Researcher: The binder covers a patch of helices and loops where leucines and aromatic rings lie among acidic side chains and a lysine. That surface belongs to a response regulatory domain-containing protein from Pseudomonas.

The target sequence is: MSNKSTRILIADEQHFNRLRIERWLNQLGYYRVAPVPDLEELLALVEYGSEPFDLLIINAAMGHAKLNLLDFCLDNRQLDRVMIYDGQRAQLPAIPASGQHKVQVSHALLPDLASIQRLMPLVDPLRPSVGTVISVR

The starting 79-residue minibinder is: DGFMDSLDKFIMRLIEGNPDLTEEEKEKLRNMWKEAKEEFEKIENDKGLSQKEKDKKQSKIVHKFLKRFFKILREARDR

Structure prediction before any mutation:
Amino acid sequence: MSNKSTRILIADEQHFNRLRIERWLNQLGYYRVAPVPDLEELLALVEYGSEPFDLLIINAAMGHAKLNLLDFCLDNRQLDRVMIYDGQRAQLPAIPASGQHKVQVSHALLPDLASIQRLMPLVDPLRPSVGTVISVR
Amino acid sequence: DGFMDSLDKFIMRLIEGNPDLTEEEKEKLRNMWKEAKEEFEKIENDKGLSQKEKDKKQSKIVHKFLKRFFKILREARDR
Repeated sequence: MSNKSTRILIADEQHFNRLRIERWLNQLGYYRVAPVPDLEELLALVEYGSEPFDLLIINAAMGHAKLNLLDFCLDNRQLDRVMIYDGQRAQLPAIPASGQHKVQVSHALLPDLASIQRLMPLVDPLRPSVGTVISVR
Repeated sequence: DGFMDSLDKFIMRLIEGNPDLTEEEKEKLRNMWKEAKEEFEKIENDKGLSQKEKDKKQSKIVHKFLKRFFKILREARDR
């Protein structure tokens, strides 16, 4: 199965974090990955892009009190699924029951390969080789 | 604060640098953004609101503006 159709955003202020998450996605066969360093670039890609993103992986630290991250993720039709990692304990509000199918929260400082691997069958149900690592660049 | 300054620069860059928008549409968007900023400032200066209440109201203002703003931009791009 070609993974060229699955579009993934990584939002984290730190370059090293974006690189590490992207490499894990590449190992799992996902190459349509767009890393963004700030909210403005995220807004531009999500809101102005012609196609929705299948997955956003975002550091909770990207949120701002005057631009509520959870509201952005829940209300945005251009995002199908969101994983928020909140290892710095930004103390995100509870996710409403209506949004729990779309948004999940991890309390890790950075998602690990296993957590991304468990997520991808929900994002890409047409990929039959769940757990296969592909390390080709 | 720094948040609104950064957002203002971002919004104005998207309005002024957009080749798909007519001048009339740019003026409409400038006025929409001006009104949103005024509402934001009104909430910021409301001494009867806690910081949590200000954050919630201001976040609603920003989200509402962004949804309408990007809808207009997408419609202009797609025509």

Modeller: Every structure and binding outcome here is a computed prediction, with no measurement behind it. Each round makes replacements in the parent sequence, the best binder so far, and is judged against it.

Researcher: Do p.Phe40Ser and p.Ser59Trp improve binding? Both original residues rest against target Lys66, and Ser59 hydrogen-bonds to the backbone of target Asn68.

Modeller: No, predicted binding is far worse. No reliable bound arrangement emerges, so contacts cannot say whether the lost ring or the bulky tryptophan is responsible.

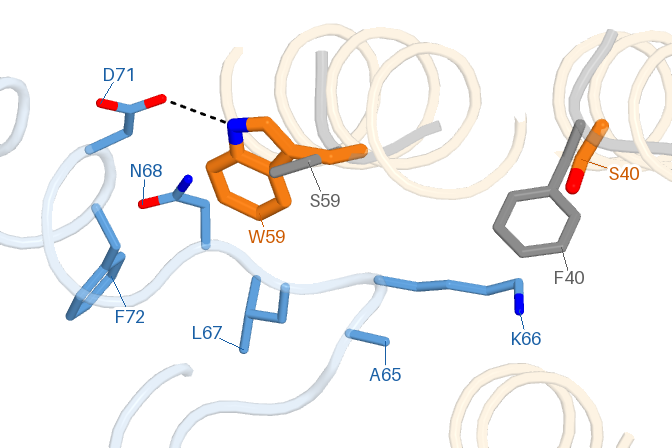
Replacements p.Phe40Ser and p.Ser59Trp near target Lys66 and Asn68, with old side chains gray, new ones orange and target residues blue. In every panel, a dashed line is a polar contact in that particular model; some don't hold up in repeat predictions, and the text doesn't count them.

Researcher: Predict the consequence of p.Arg77Glu. This arginine touches target Tyr48 and Ser50 and hydrogen-bonds to the tyrosine's backbone.

Modeller: Probably weaker engagement, with the binder's placement uncertain. Glutamate cannot donate that hydrogen bond, and its charge may suit this acidic surface poorly.

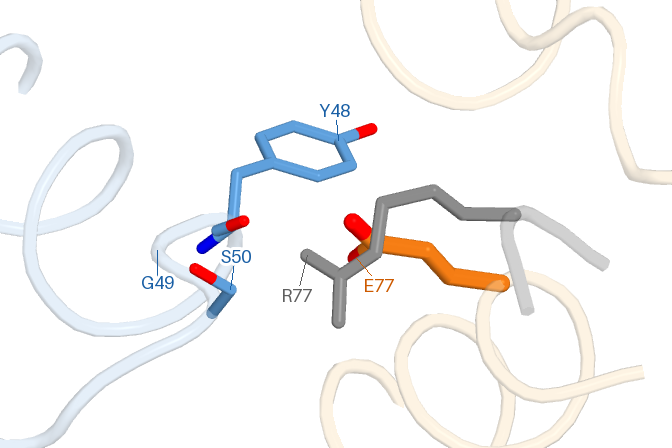
Replacement p.Arg77Glu beside target Tyr48, Gly49 and Ser50.

Researcher: How do p.Glu41Asp and p.Leu66Ile affect the bound state? Glu41 has no lasting target contact, while Leu66, in helix 3, meets target Leu43.

Modeller: It is predicted to be stabilised, and both enter the parent sequence. Ile66 reaches target Glu47 as well as Leu43, although binder His63 loses its contacts with target Leu67 and Asn68. Isoleucine's branching may fit better, but neither replacement is tested alone.

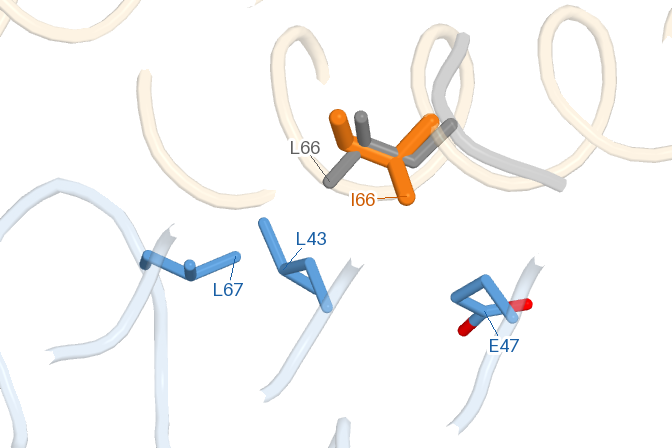
Replacement p.Leu66Ile among target Leu43, Glu47 and Leu67.

Researcher: Is binding better with p.Glu44Gln and p.Leu73Phe? Glu44 forms a salt bridge with target Lys66, and Leu73 lies against target Tyr48.

Modeller: No, it is predicted to fall. Gln44 only grazes the lysine, Phe73 still meets the tyrosine, and binder Lys67 gains a hydrogen bond to the backbone of target Asp75. The lost charge pair is a plausible cause, though the larger ring could contribute.

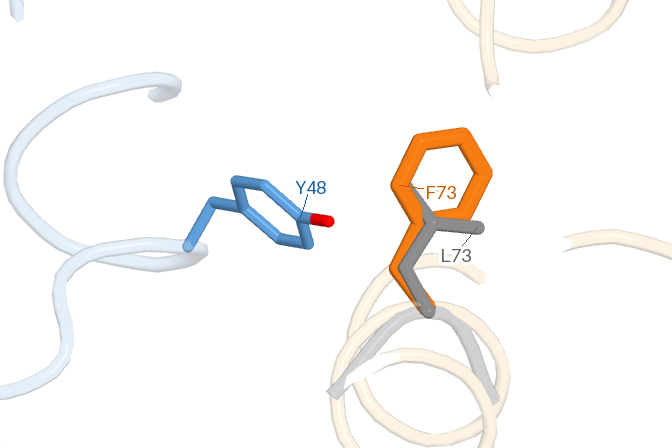
Replacement p.Leu73Phe beside target Tyr48.

Researcher: What would p.Gln51Leu with p.Arg77Glu do to engagement? Gln51 just brushes target Lys66, and Arg77 holds target Tyr48 and Ser50.

Modeller: Probably weaken it greatly, leaving no dependable model of the complex. The charge reversal is unfavourable alone, and contacts do not explain the further drop.

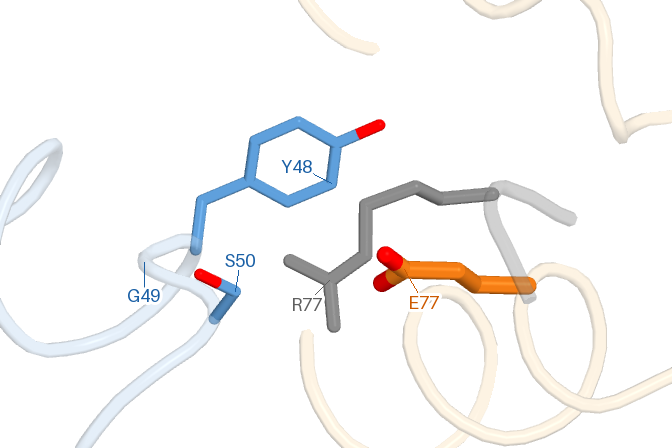
Replacement p.Arg77Glu near target Tyr48, Gly49 and Ser50.

Researcher: How would you characterise p.Phe10Met with p.His63Asn? Phe10, in helix 1, covers target Glu40, Leu43 and Ala44. His63 now touches target Asp71 and Phe72 and hydrogen-bonds to Asp75.

Modeller: The modelled bound state is greatly destabilised. Met10 misses target Ala44, Asn63 hardly reaches the surface, and binder Ser59 loses its hydrogen bond. Removing both rings probably thins the packing.

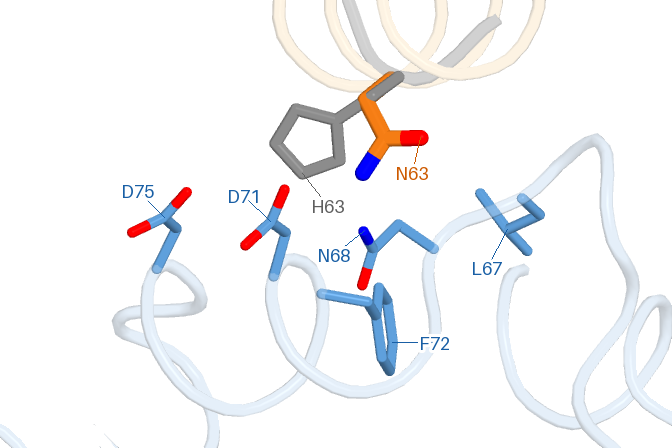
Replacement p.His63Asn near target Asp71, Phe72 and Asp75.

Researcher: Does p.Phe10Met alone help, changing only the ring over target Glu40, Leu43 and Ala44?

Modeller: No, computed binding is far worse. Methionine keeps only target Glu40, suggesting that a flexible chain cannot cover this helical face as a broad ring does.

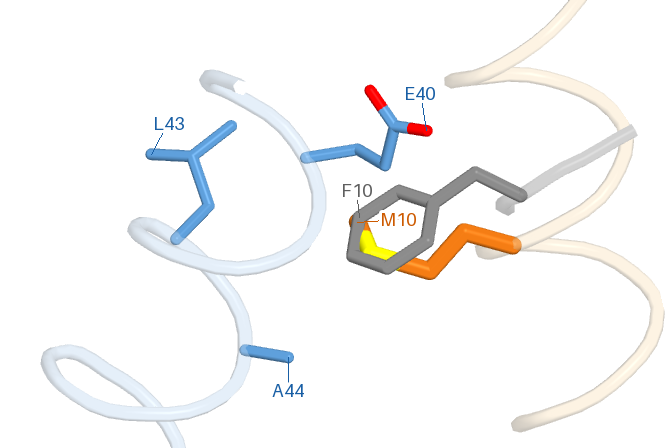
Replacement p.Phe10Met beside target Glu40, Leu43 and Ala44.

Researcher: Predict the effect of p.Gln58Leu. This helix 3 glutamine lies along target Lys66 and hydrogen-bonds to it.

Modeller: Probably weaker engagement. Leucine keeps the contact without the hydrogen bond, and binder Phe40 loses touch with the lysine. The amide may help hold that lysine in position.

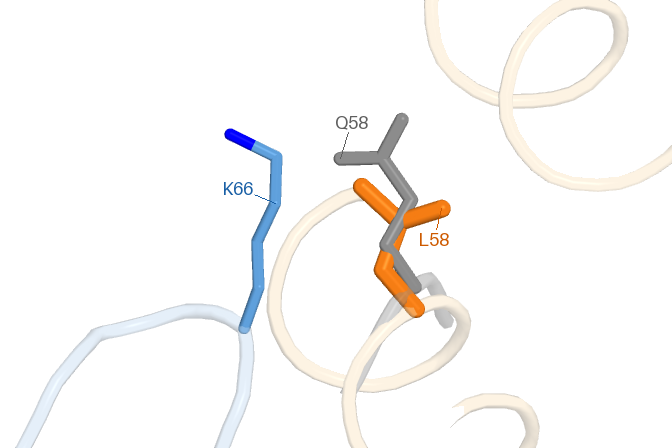
Replacement p.Gln58Leu beside target Lys66.

Researcher: What happens to the bound state with p.Phe70Leu and p.Leu73His? Both original residues contact target Tyr48, and Phe70 also meets target Glu47.

Modeller: It is predicted to be severely destabilised, with no trustworthy placement of the binder. Less hydrophobic cover for the tyrosine could be why, but the two effects cannot be separated.

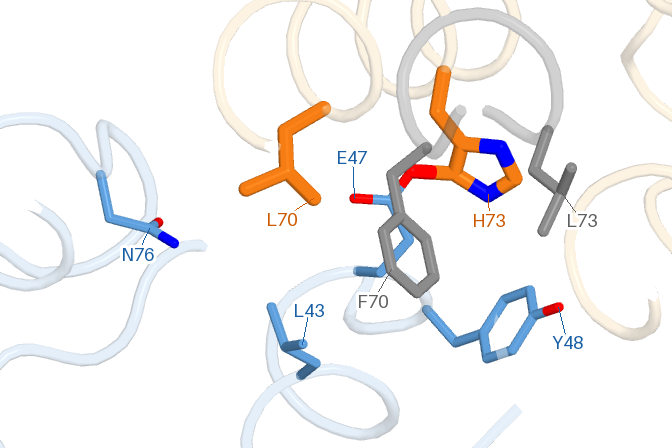
Replacements p.Phe70Leu and p.Leu73His near target Leu43, Glu47 and Tyr48.

Researcher: Does p.Lys67Arg make it bind better? The lysine only skims target Asp75.

Modeller: No, predicted binding stays about the same, and the parent sequence keeps lysine. Arginine also only skims that aspartate, so it seems to add little.

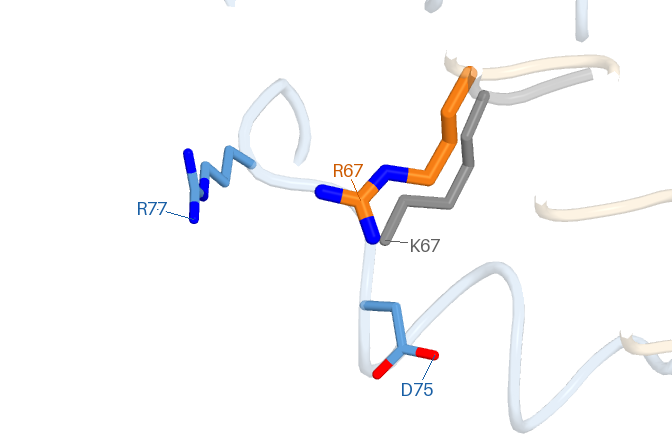
Replacement p.Lys67Arg near the target's Asp75 and Arg77.

Researcher: What do you expect from p.Arg74Phe? The arginine makes a salt bridge with target Glu47 and a hydrogen bond to its backbone.

Modeller: Probably much weaker engagement. Phenylalanine merely brushes target Gly49 and can supply neither polar interaction, which likely explains the loss.

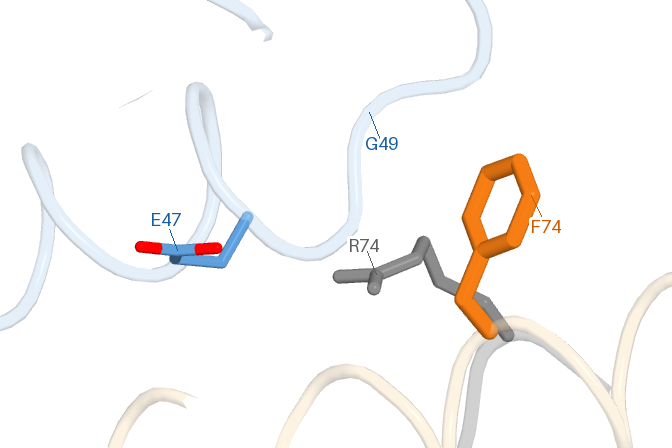
Replacement p.Arg74Phe beside target Glu47 and Gly49.

Researcher: How does p.His63Leu affect the bound state? The histidine sits against target Asp71 and Phe72, with its hydrogen bond to Asp75.

Modeller: The modelled complex is greatly stabilised, and Leu63 joins the parent sequence. It contacts target Leu67, Asp71 and Phe72, and binder Val62 now meets Leu67 too. Closer hydrophobic packing apparently outweighs the lost hydrogen bond.

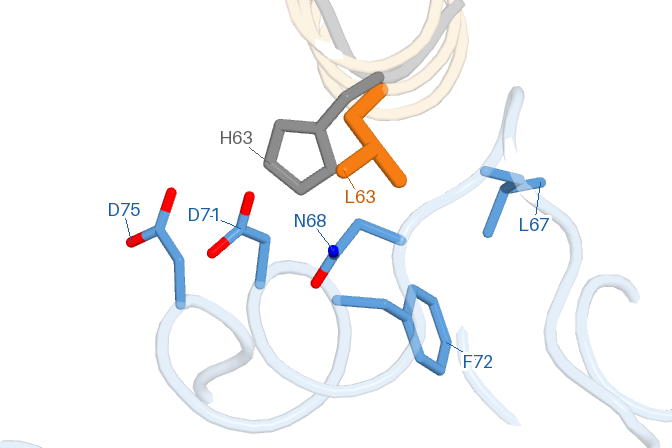
Replacement p.His63Leu among target Leu67, Asp71 and Phe72.

Researcher: Do p.Ser59Ala and p.Leu63Met raise binding? Ser59 touches target Lys66 and bonds to the Asn68 backbone, while Leu63 has the contacts you just described.

Modeller: No, it is predicted to bind worse. Ala59 keeps the lysine contact but loses the hydrogen bond, Met63 misses target Asp71, and binder Val62 parts from target Leu67. Either the missing hydroxyl or the altered shape could be responsible.

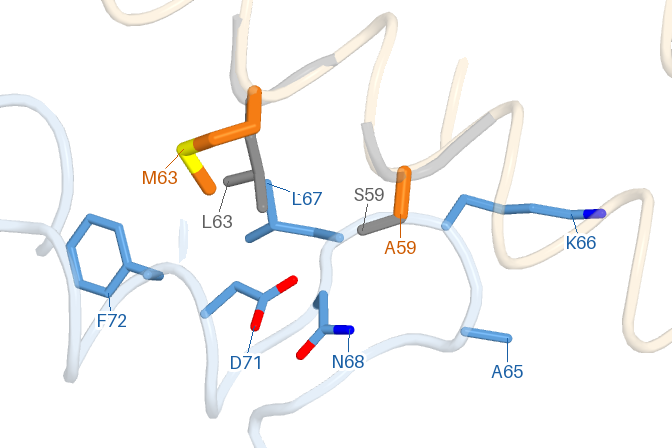
Replacements p.Ser59Ala and p.Leu63Met near target Lys66, Leu67, Asn68 and Phe72.

Researcher: Predict engagement with p.Leu63Lys and p.Arg74Phe. Leu63 rests on target Leu67, Asp71 and Phe72. Arg74 holds target Glu47 and now touches Tyr48.

Modeller: Probably far weaker. Lys63 gains a salt bridge with target Asp75 but leaves Leu67 and Phe72, while Phe74 loses target Glu47. Since p.Arg74Phe is already very costly alone, the lysine's share is unclear.

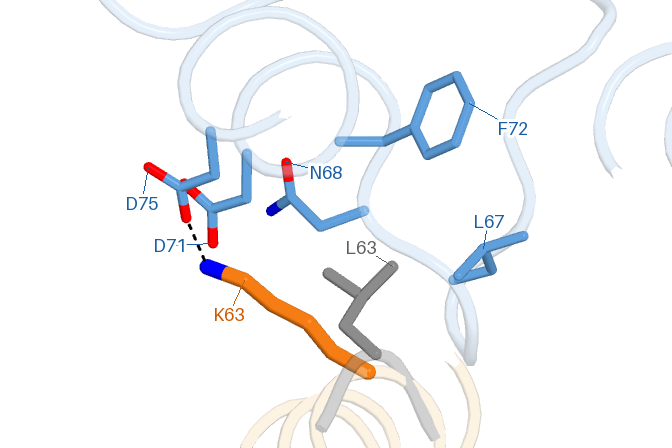
Replacement p.Leu63Lys near target Leu67, Phe72 and Asp75.

Researcher: What is the impact of p.Phe10Met with p.Glu16Asp? Phe10 still covers target Glu40, Leu43 and Ala44, and Glu16 has no steady partner on the target.

Modeller: The computed bound state is destabilised. Met10 again keeps only target Glu40, Asp16 makes no lasting contact, and binder Arg74 loses its salt bridge. The earlier round with methionine alone points to the missing ring.

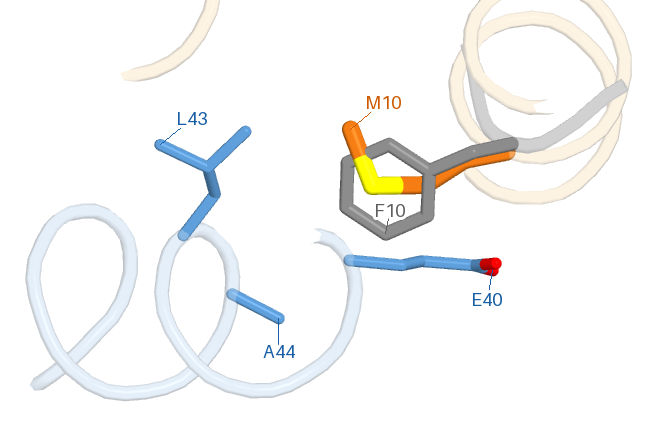
Replacement p.Phe10Met near target Glu40, Leu43 and Ala44.

Researcher: Is binding improved by p.Lys67Arg and p.Leu73His? In this parent sequence, Lys67 forms a salt bridge with target Asp75, and Leu73 leans on target Tyr48.

Modeller: No, predicted binding drops. Arg67 makes only glancing contacts, and although His73 stays on the tyrosine, binder Phe70 and Arg74 lose some packing. The lost bridge, the more polar histidine or both may matter.

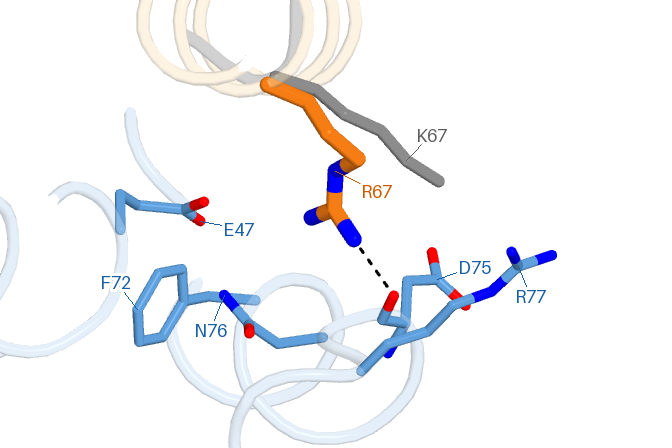
Replacement p.Lys67Arg near target Glu47, Asp75 and Asn76.

Researcher: Which design comes out best overall?

Modeller: The one carrying p.Glu41Asp, p.His63Leu and p.Leu66Ile. It is predicted to bind far better than the starting design, and its interface is modelled with confidence.

Its sequence is: DGFMDSLDKFIMRLIEGNPDLTEEEKEKLRNMWKEAKEEFDKIENDKGLSQKEKDKKQSKIVLKFIKRFFKILREARDR

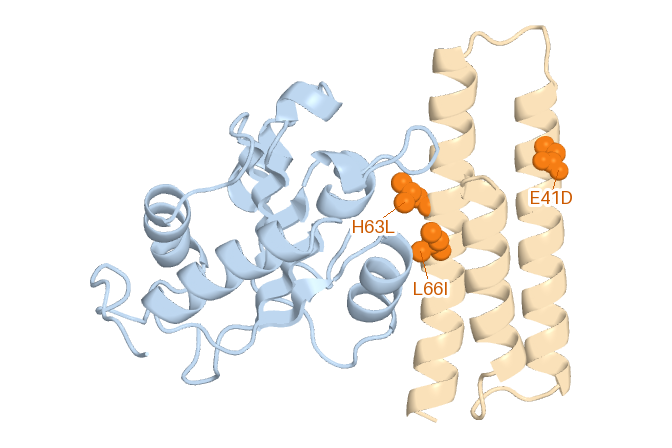
The whole final complex, with the target pale blue, the binder pale orange and side chains that differ from the start as orange spheres.

Researcher: So what does this target want from a binder?

Modeller: The predictions favour a well-fitted hydrophobic centre. On the binder, that means an aromatic ring at position 10 over target Leu43 and Ala44, and leucine at 63, with Val62 beside it, at the patch formed by target Leu67 and Phe72. Binder Ile66, Phe70 and Leu73 extend the cover from target Leu43 to Tyr48, though the evidence for them comes from paired replacements.

Around that centre, they favour specific polar partners. Binder Glu44, Asp55 and Gln58 offer target Lys66 charge pairs and a hydrogen bond, while binder Phe3 and Phe40 lie against it. Binder Ser59 bonds to the backbone of target Asn68, and binder Lys67 pairs with target Asp75. Arginines at binder positions 74 and 77 hold target Glu47 and the Tyr48 backbone.

The clearest things to avoid, on these predictions, are methionine at 10, leucine at 58, phenylalanine at 74 and glutamate at 77. Added hydrophobicity appears to pay where it meets nonpolar target side chains, and to cost where it removes a polar anchor without gaining any packing.